# Mutating a minibinder against a plasmid stabilization protein

The target is a plasmid stabilization protein from the Bacteroidota/Chlorobiota group.

Target sequence: MENGYKILWTDHALEELAETYDYLESNFSSKELRKLSREIASTLDITSMDPEIHPTADGFENIRRVVILTYNTLYYQIEGESIIILSFFSNRQNPDKRSF

Starting binder sequence: ELFEEVRRLERLATRPERRGLRKFVRLFRKLIQKSIDAADRGGSDADDEAYRRTKKKFMAYFEQVKNKIENRLAREQ

Modelled complex:
């Protein structure tokens, strides 16, 4: 099996992930945090091997999205041999708050 | 929120203080990546505890940088 594309996180996406981690740590258990982390890792493994497996985001030609555990949508784009994670957005927020 | 506060402090920071804020962001970024990597290997209670312990250390560092900036600004008032 080939190594996949390199995964790179923007500062913005890391901020959003950190806020979700803090939310889960404060309001749930470490089990929920571990479950989220596992699902992200699994999703990124798949995406790294086949970057075009997930649909493009509405209104964007080169930005793709994948839903993680129904709660969050990960937005990314493909740049050369890298996948740039642009956002880790909470699906319960107003879509107007989405930012790249 | 943490990163909004980092951005606010960056606008007010001296060059050395800004370097401290950037170091905090780098450390936190690495912490998150390490957490994802551990989960890819199956994850464990020990990994969860290491995350919390390391986050606590990084937050303490951030508070030191923040306090230094805020104490300086208070003196300049």
């Amino acid at each position: 099996m080939e190594n996949g594309y390199k995964i790179l996180w923007t500062d913005h996406a890391l901020e959003e992930l950190a806020e979700t981690y803090d939310y889960l740590e404060s309001n749930f258990s470490s089990k929920e945090l571990r479950k989220l982390s596992r699902e992200i890792a699994s999703t990124l493994d798949i995406t790294s091997m086949d970057p075009e497996i997930h649909p493009t985001a509405d209104g964007f030609e080169n930005i793709r999205r994948v839903v993680i555990l129904t709660y969050n949508t990960l937005y990314y784009q493909i740049e050369g041999e890298s996948i740039i994670i642009l956002s880790f957005f909470s699906n319960r927020q107003n879509p107007d708050k989405r930012s790249f | 929120e943490l990163f909004e506060e980092v951005r606010r402090l960056e606008r007010l920071a001296t060059r050395p203080e800004r370097r401290g804020l950037r170091k905090f962001v780098r450390l936190f970024r690495k912490l998150i990546q390490k957490s994802i990597d551990a989960a890819d290997r199956g994850g464990s209670d020990a990994d969860d505890e290491a995350y919390r312990r390391t986050k606590k250390k990084f937050m303490a560092y951030f508070e030191q940088v923040k306090n230094k900036i805020e104490n300086r600004l208070a003196r300049e008032q």

Every structure and binding outcome here is a prediction, with no experimental measurement behind it.

## Step 1: V25->R

Problem: What happens when V25, in the binder's second helix, becomes arginine?

Solution: V25->R brings a large predicted gain. The starting design cannot be placed reliably on the target, whereas the variant docks with R25 forming a salt bridge to target E15. A long, positive side chain probably supplies an anchor that valine cannot. This variant becomes the parent, the design that further mutations are made on and compared with.

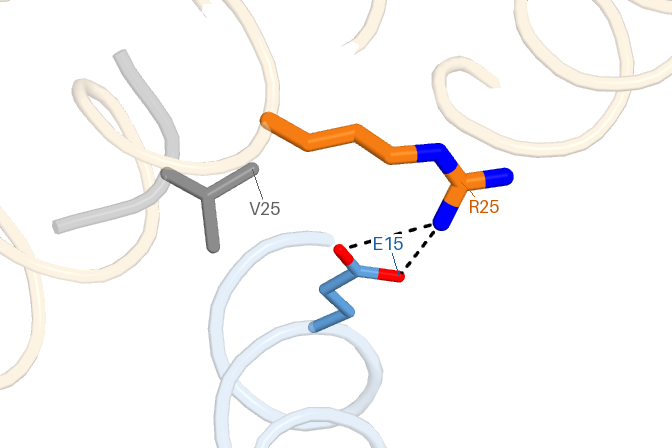
V25->R beside target E15, with the old side chain in gray, the new one in orange and target residues in blue. These views use one predicted model apiece and draw its polar contacts as dashes; the description keeps to bonds found in a majority of the models.

## Step 2: S35->A

Problem: Does it matter if the binder's S35, also in helix 2, loses its hydroxyl?

Solution: With S35->A, predicted affinity falls, and the parent stays. Serine and alanine both only graze target Y21 and S37, so the contacts do not explain the loss.

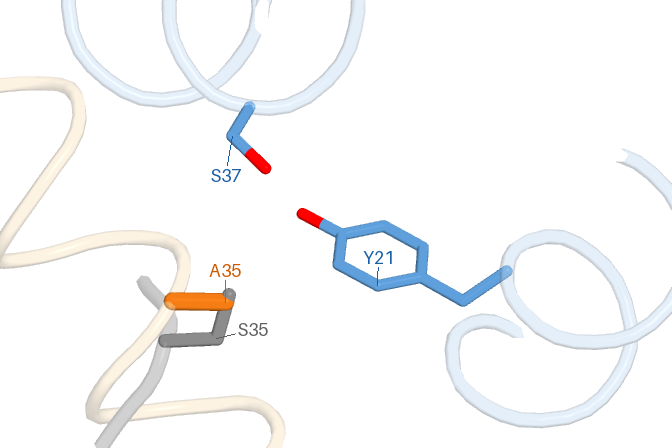
S35->A with target Y21 and S37.

## Step 3: S35->V and Y51->H

Problem: How does the binder fare with valine at 35 and histidine at 51, in helix 3?

Solution: S35->V with Y51->H comes out far behind in the prediction. V35 rests against target Y21, but H51 finds no lasting partner where tyrosine lay against target Y21 and L33. Losing that aromatic packing is a plausible cause, though neither mutation is tested alone.

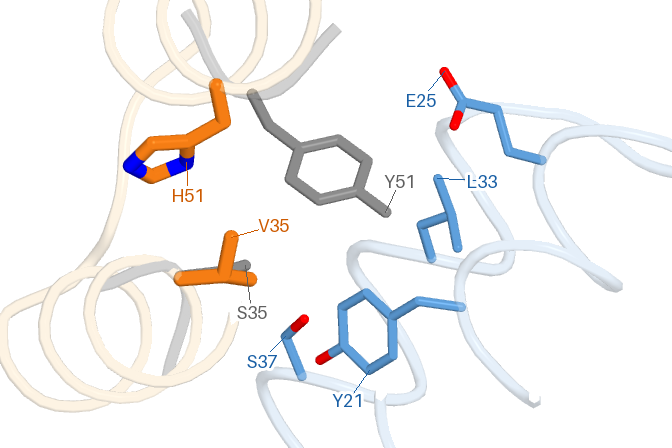
S35->V and Y51->H among target Y21, E25, L33 and S37.

## Step 4: F3->Y and D40->L

Problem: What follows from tyrosine at binder position 3, in helix 1, together with leucine at 40, in helix 2?

Solution: F3->Y with D40->L gives a predicted loss. Y3 still meets target A18 and E19, but lacks phenylalanine's contact with E15 and its backbone hydrogen bond to E19. L40 removes a negative charge near target D45 and leans on target A41. That looks chemically favorable, yet the pair's effects cannot be separated here.

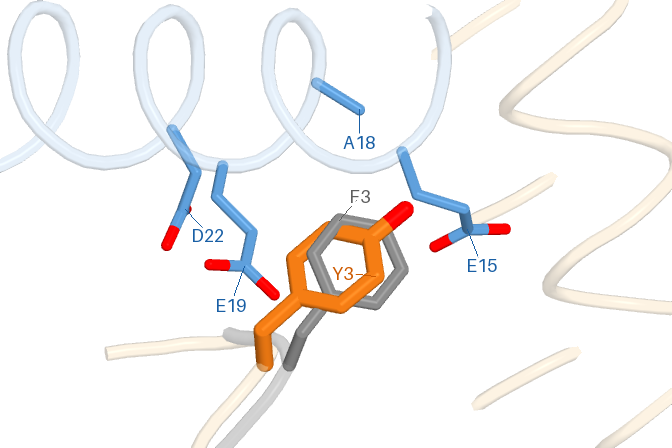
F3->Y near target E15, A18, E19 and D22, with the old binder overlaid on the new pose.

## Step 5: S35->Y

Problem: What does a large aromatic side chain do at binder position 35?

Solution: S35->Y leaves predicted affinity about level and is not kept. Tyrosine reaches target Y21, L33, R34 and S37 and hydrogen bonds to the R34 backbone. Elsewhere, binder R7 gains a salt bridge to target E15, while binder R29 stops packing against target D11 and E15. These shifts may offset one another.

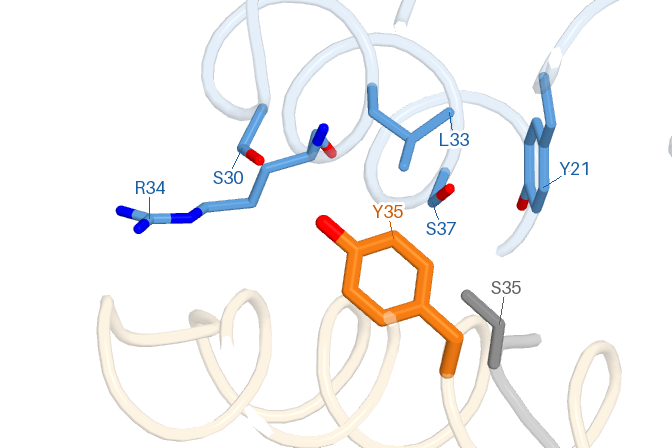
S35->Y with target Y21, S30, L33, R34 and S37.

## Step 6: F3->I

Problem: How does isoleucine compare with phenylalanine at binder position 3?

Solution: F3->I causes a large predicted loss. Phenylalanine spans target E15, A18 and E19, with a backbone hydrogen bond to E19, while isoleucine retains only the packing against E19. Both are hydrophobic, so the ring's reach and flat shape probably matter on this stretch of helix.

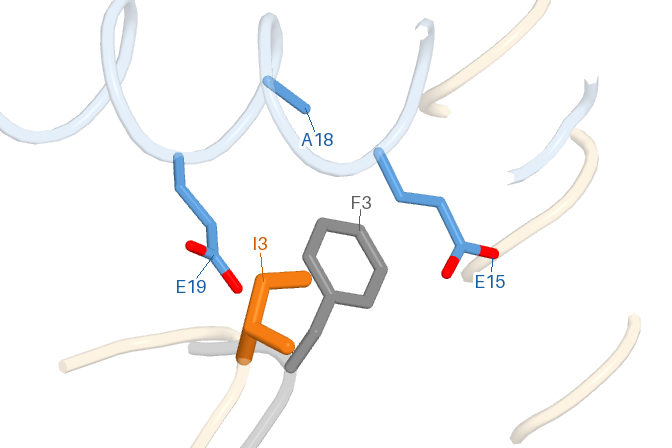
F3->I opposite target E15, A18 and E19.

## Step 7: E1->G and F28->M

Problem: What if the binder begins with glycine and carries methionine at 28, in helix 2?

Solution: E1->G with F28->M comes out ahead in the prediction and becomes the parent. Position 1, in a loop, only brushes target E19 before and after, and M28 touches target A18 more lightly than F28 does. The contacts offer no clear explanation. Removing a negative charge near an acidic surface might help, but neither mutation can be credited alone.

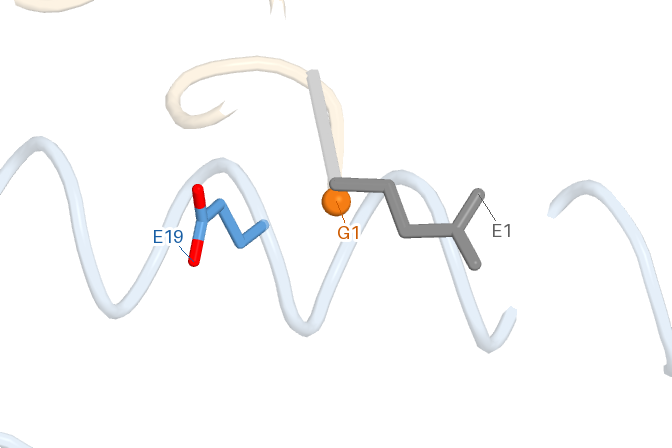
E1->G next to target E19.

## Step 8: F3->Y

Problem: How does tyrosine at binder position 3 behave on its own?

Solution: F3->Y is essentially neutral in the prediction, and the parent keeps F3. Tyrosine preserves the packing against target E15, A18 and E19 and the backbone hydrogen bond, so either ring appears to serve. This casts suspicion on D40->L in step 4, although the parent there is different.

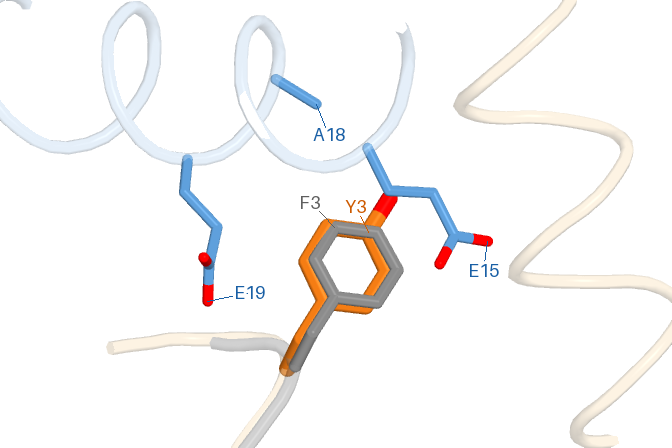
F3->Y alongside target E15, A18 and E19.

## Step 9: R25->A

Problem: What is the effect of trimming binder R25 to alanine?

Solution: Predicted affinity falls with R25->A. Arginine both lies against target E15 and pairs with its charge, whereas alanine hardly reaches it. Binder F3 also loses contact with target A18. The missing salt bridge is the likely cost, in keeping with step 1.

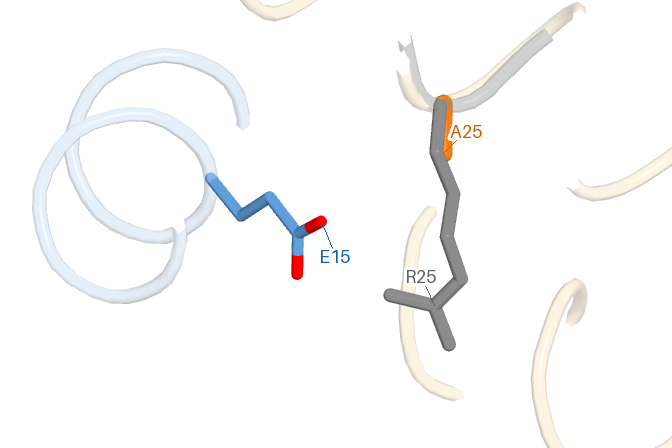
R25->A facing target E15.

## Step 10: R29->G

Problem: One helical turn along, what happens when binder R29 becomes glycine?

Solution: R29->G falls far behind in the prediction. Arginine forms salt bridges with target D11 and E15 and covers L14, while glycine retains just a faint contact with L14. New contacts farther along binder helix 2 do not compensate. Besides removing the charge pairing, glycine may destabilize the helix.

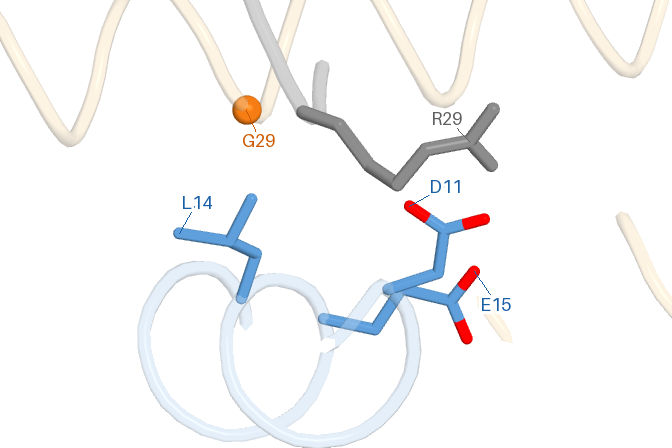
R29->G with target D11, L14 and E15.

## Step 11: R25->Y and I36->W

Problem: How do aromatic residues at 25 and 36 affect binder helix 2?

Solution: R25->Y with I36->W produces a large predicted loss, leaving no dependable docked arrangement. In the parent, R25 pairs with target E15 and I36 nestles against target W9 and L17. Tyrosine lacks the charge and tryptophan may be too bulky, so either or both could be responsible.

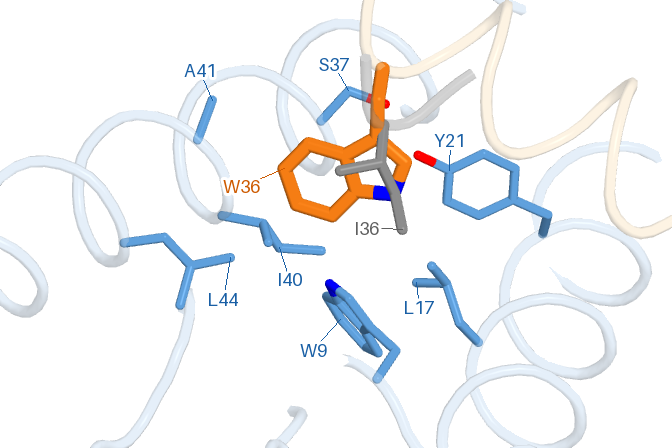
I36->W amid target W9, L17, Y21, S37, I40, A41 and L44.

## Step 12: K55->L

Problem: What does exchanging lysine for leucine do at 55, in binder helix 3?

Solution: K55->L is a predicted loss. Lysine forms salt bridges with target D22 and E25, and leucine merely skims E25. Binder R52 picks up a bridge to E25, apparently too little to replace a positive charge that serves both acids.

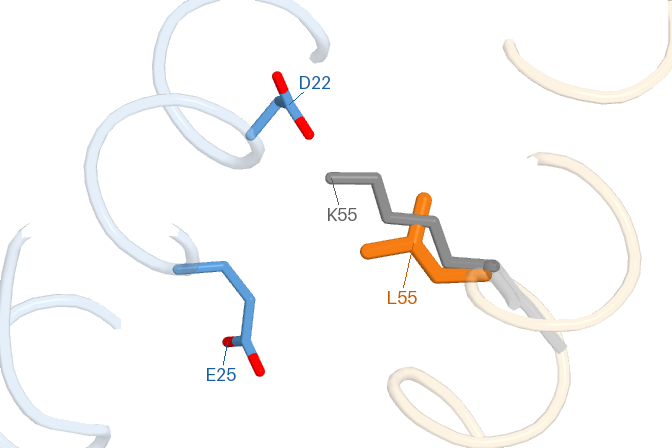
K55->L beside target D22 and E25.

## Step 13: I32->E

Problem: How does the interface respond to glutamate at 32, midway along binder helix 2?

Solution: Predicted affinity falls steeply with I32->E, and the binder no longer has a well-defined placement. Isoleucine sits against target L17, A18 and Y21. Burying a carboxylate in that hydrophobic patch would probably strip away its water without providing a partner charge.

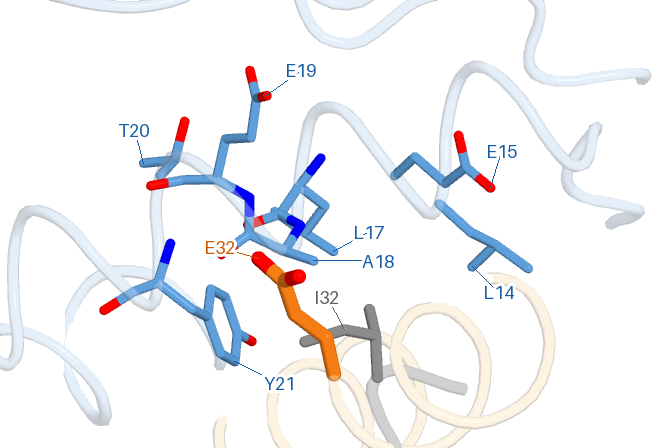
I32->E overlaid on the parent's pose, near target residues including L14, L17, A18 and Y21.

## Step 14: I32->V

Problem: What about valine at the same binder position?

Solution: I32->V roughly ties with the parent in the prediction, so I32 stays. Valine holds on to target L17, A18 and Y21 and adds L14, while binder I36 trades target W9 for I40. The patch seems to tolerate a slightly smaller side chain that remains hydrophobic.

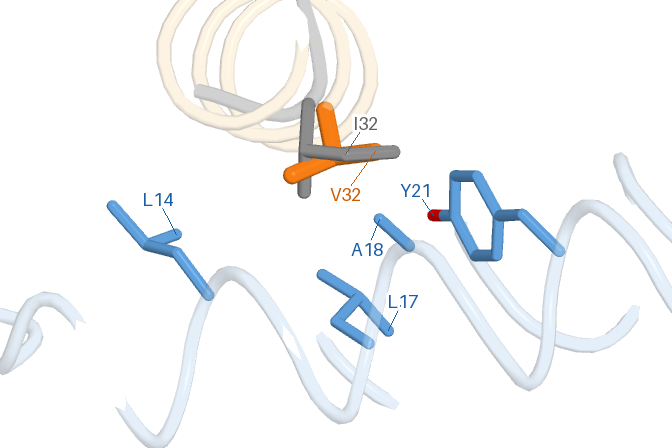
I32->V with target L14, L17, A18 and Y21.

## Step 15: R25->H

Problem: How does histidine compare with arginine at binder position 25?

Solution: R25->H leads to a large predicted loss. Histidine still touches target E15, but a hydrogen bond replaces the salt bridge, and binder R29 loses its own bridge to E15. Histidine is shorter and mostly uncharged, and the knock-on effect at R29 may be why it costs more than alanine.

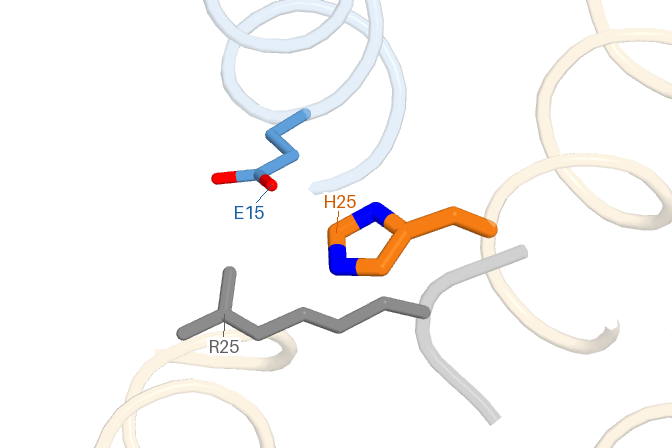
R25->H next to target E15.

## Step 16: Y51->H and K55->Y

Problem: What results from histidine at 51 and tyrosine at 55 in binder helix 3?

Solution: Y51->H with K55->Y comes out behind in the prediction. H51 keeps target Y21 and hydrogen bonds to E25, but no longer reaches L33. Y55 lies against target D22 and E25, with a hydrogen bond to D22 in place of lysine's salt bridges. The new bonds seem not to repay what is lost, though each mutation's share is unknown.

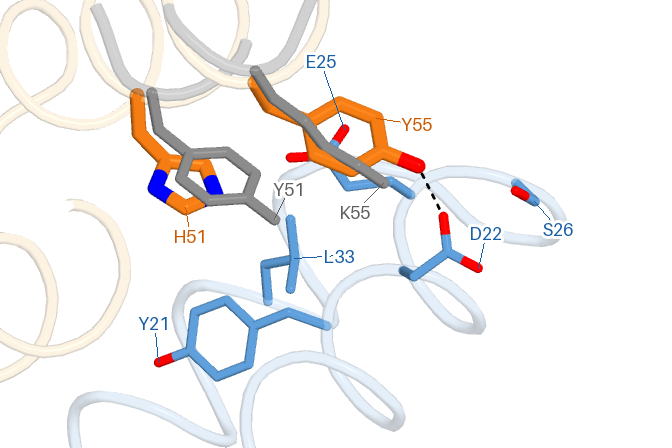
Y51->H and K55->Y among target Y21, D22, E25, S26 and L33.

## Step 17: Q33->F

Problem: What happens when Q33, in binder helix 2, becomes phenylalanine?

Solution: Q33->F lowers predicted affinity. The ring settles against target W9 and L14, which glutamine scarcely contacts. However, binder R29 loses its packing against target D11 and E15 and its salt bridge to E15. The added hydrophobic contact may come at the expense of a more valuable neighbor.

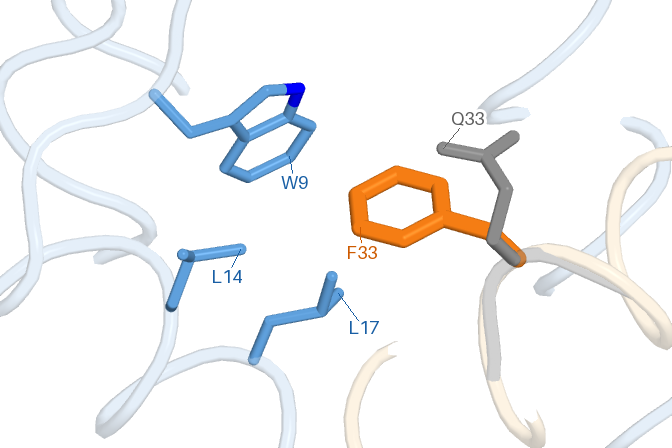
Q33->F near target W9, L14 and L17, with the old binder superimposed on the new pose.

## Step 18: D40->R

Problem: What does reversing the charge at binder position 40 do?

Solution: Predicted affinity rises with D40->R, and the mutation is kept. Aspartate sits near the similarly charged target D45, whereas arginine forms a salt bridge with it and lies along target A41 and L44. Turning repulsion into attraction probably outweighs the backbone hydrogen bonds lost from binder F3 and S44.

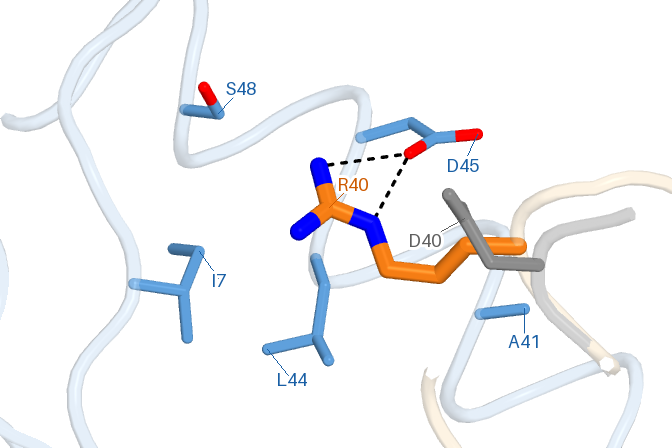
D40->R with target I7, A41, L44, D45 and S48.

## The resulting design

The best design of the series carries E1->G, V25->R, F28->M and D40->R. It comes out far ahead of the start in the prediction, with a confidently modelled interface.

Final binder sequence: GLFEEVRRLERLATRPERRGLRKFRRLMRKLIQKSIDAARRGGSDADDEAYRRTKKKFMAYFEQVKNKIENRLAREQ

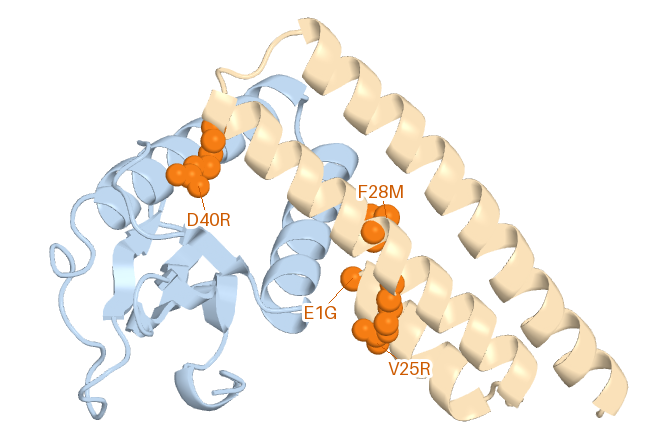
The whole final complex, with the target in pale blue, the binder in pale orange and side chains that differ from the start as orange spheres.

## What this target wants from a binder

The predictions favor long, positive side chains facing the target's acids: binder R25 at E15, R29 at D11 and E15, R40 at D45, and K55 at D22 and E25. In the opposite sense, binder D45 and D48 pair with target R34, though no step tests them.

Among these charges, the predictions favor well-fitted hydrophobic packing. Binder position 3 suits phenylalanine or tyrosine over target E15, A18 and E19, and position 32 suits isoleucine or valine against target L17, A18 and Y21. Binder I36, on target W9 and L17, and binder Y51, on target Y21 and L33, also look worth keeping, although they change only in paired mutations.

The predictions disfavor removing the positive charge at binder positions 25, 29 or 55, placing an acid at 32, swapping the ring at 3 for isoleucine, or shrinking S35 to alanine. Extra aromatic contact at 33 or 35 brings no predicted gain, and in both cases it comes with a disturbance of binder R29.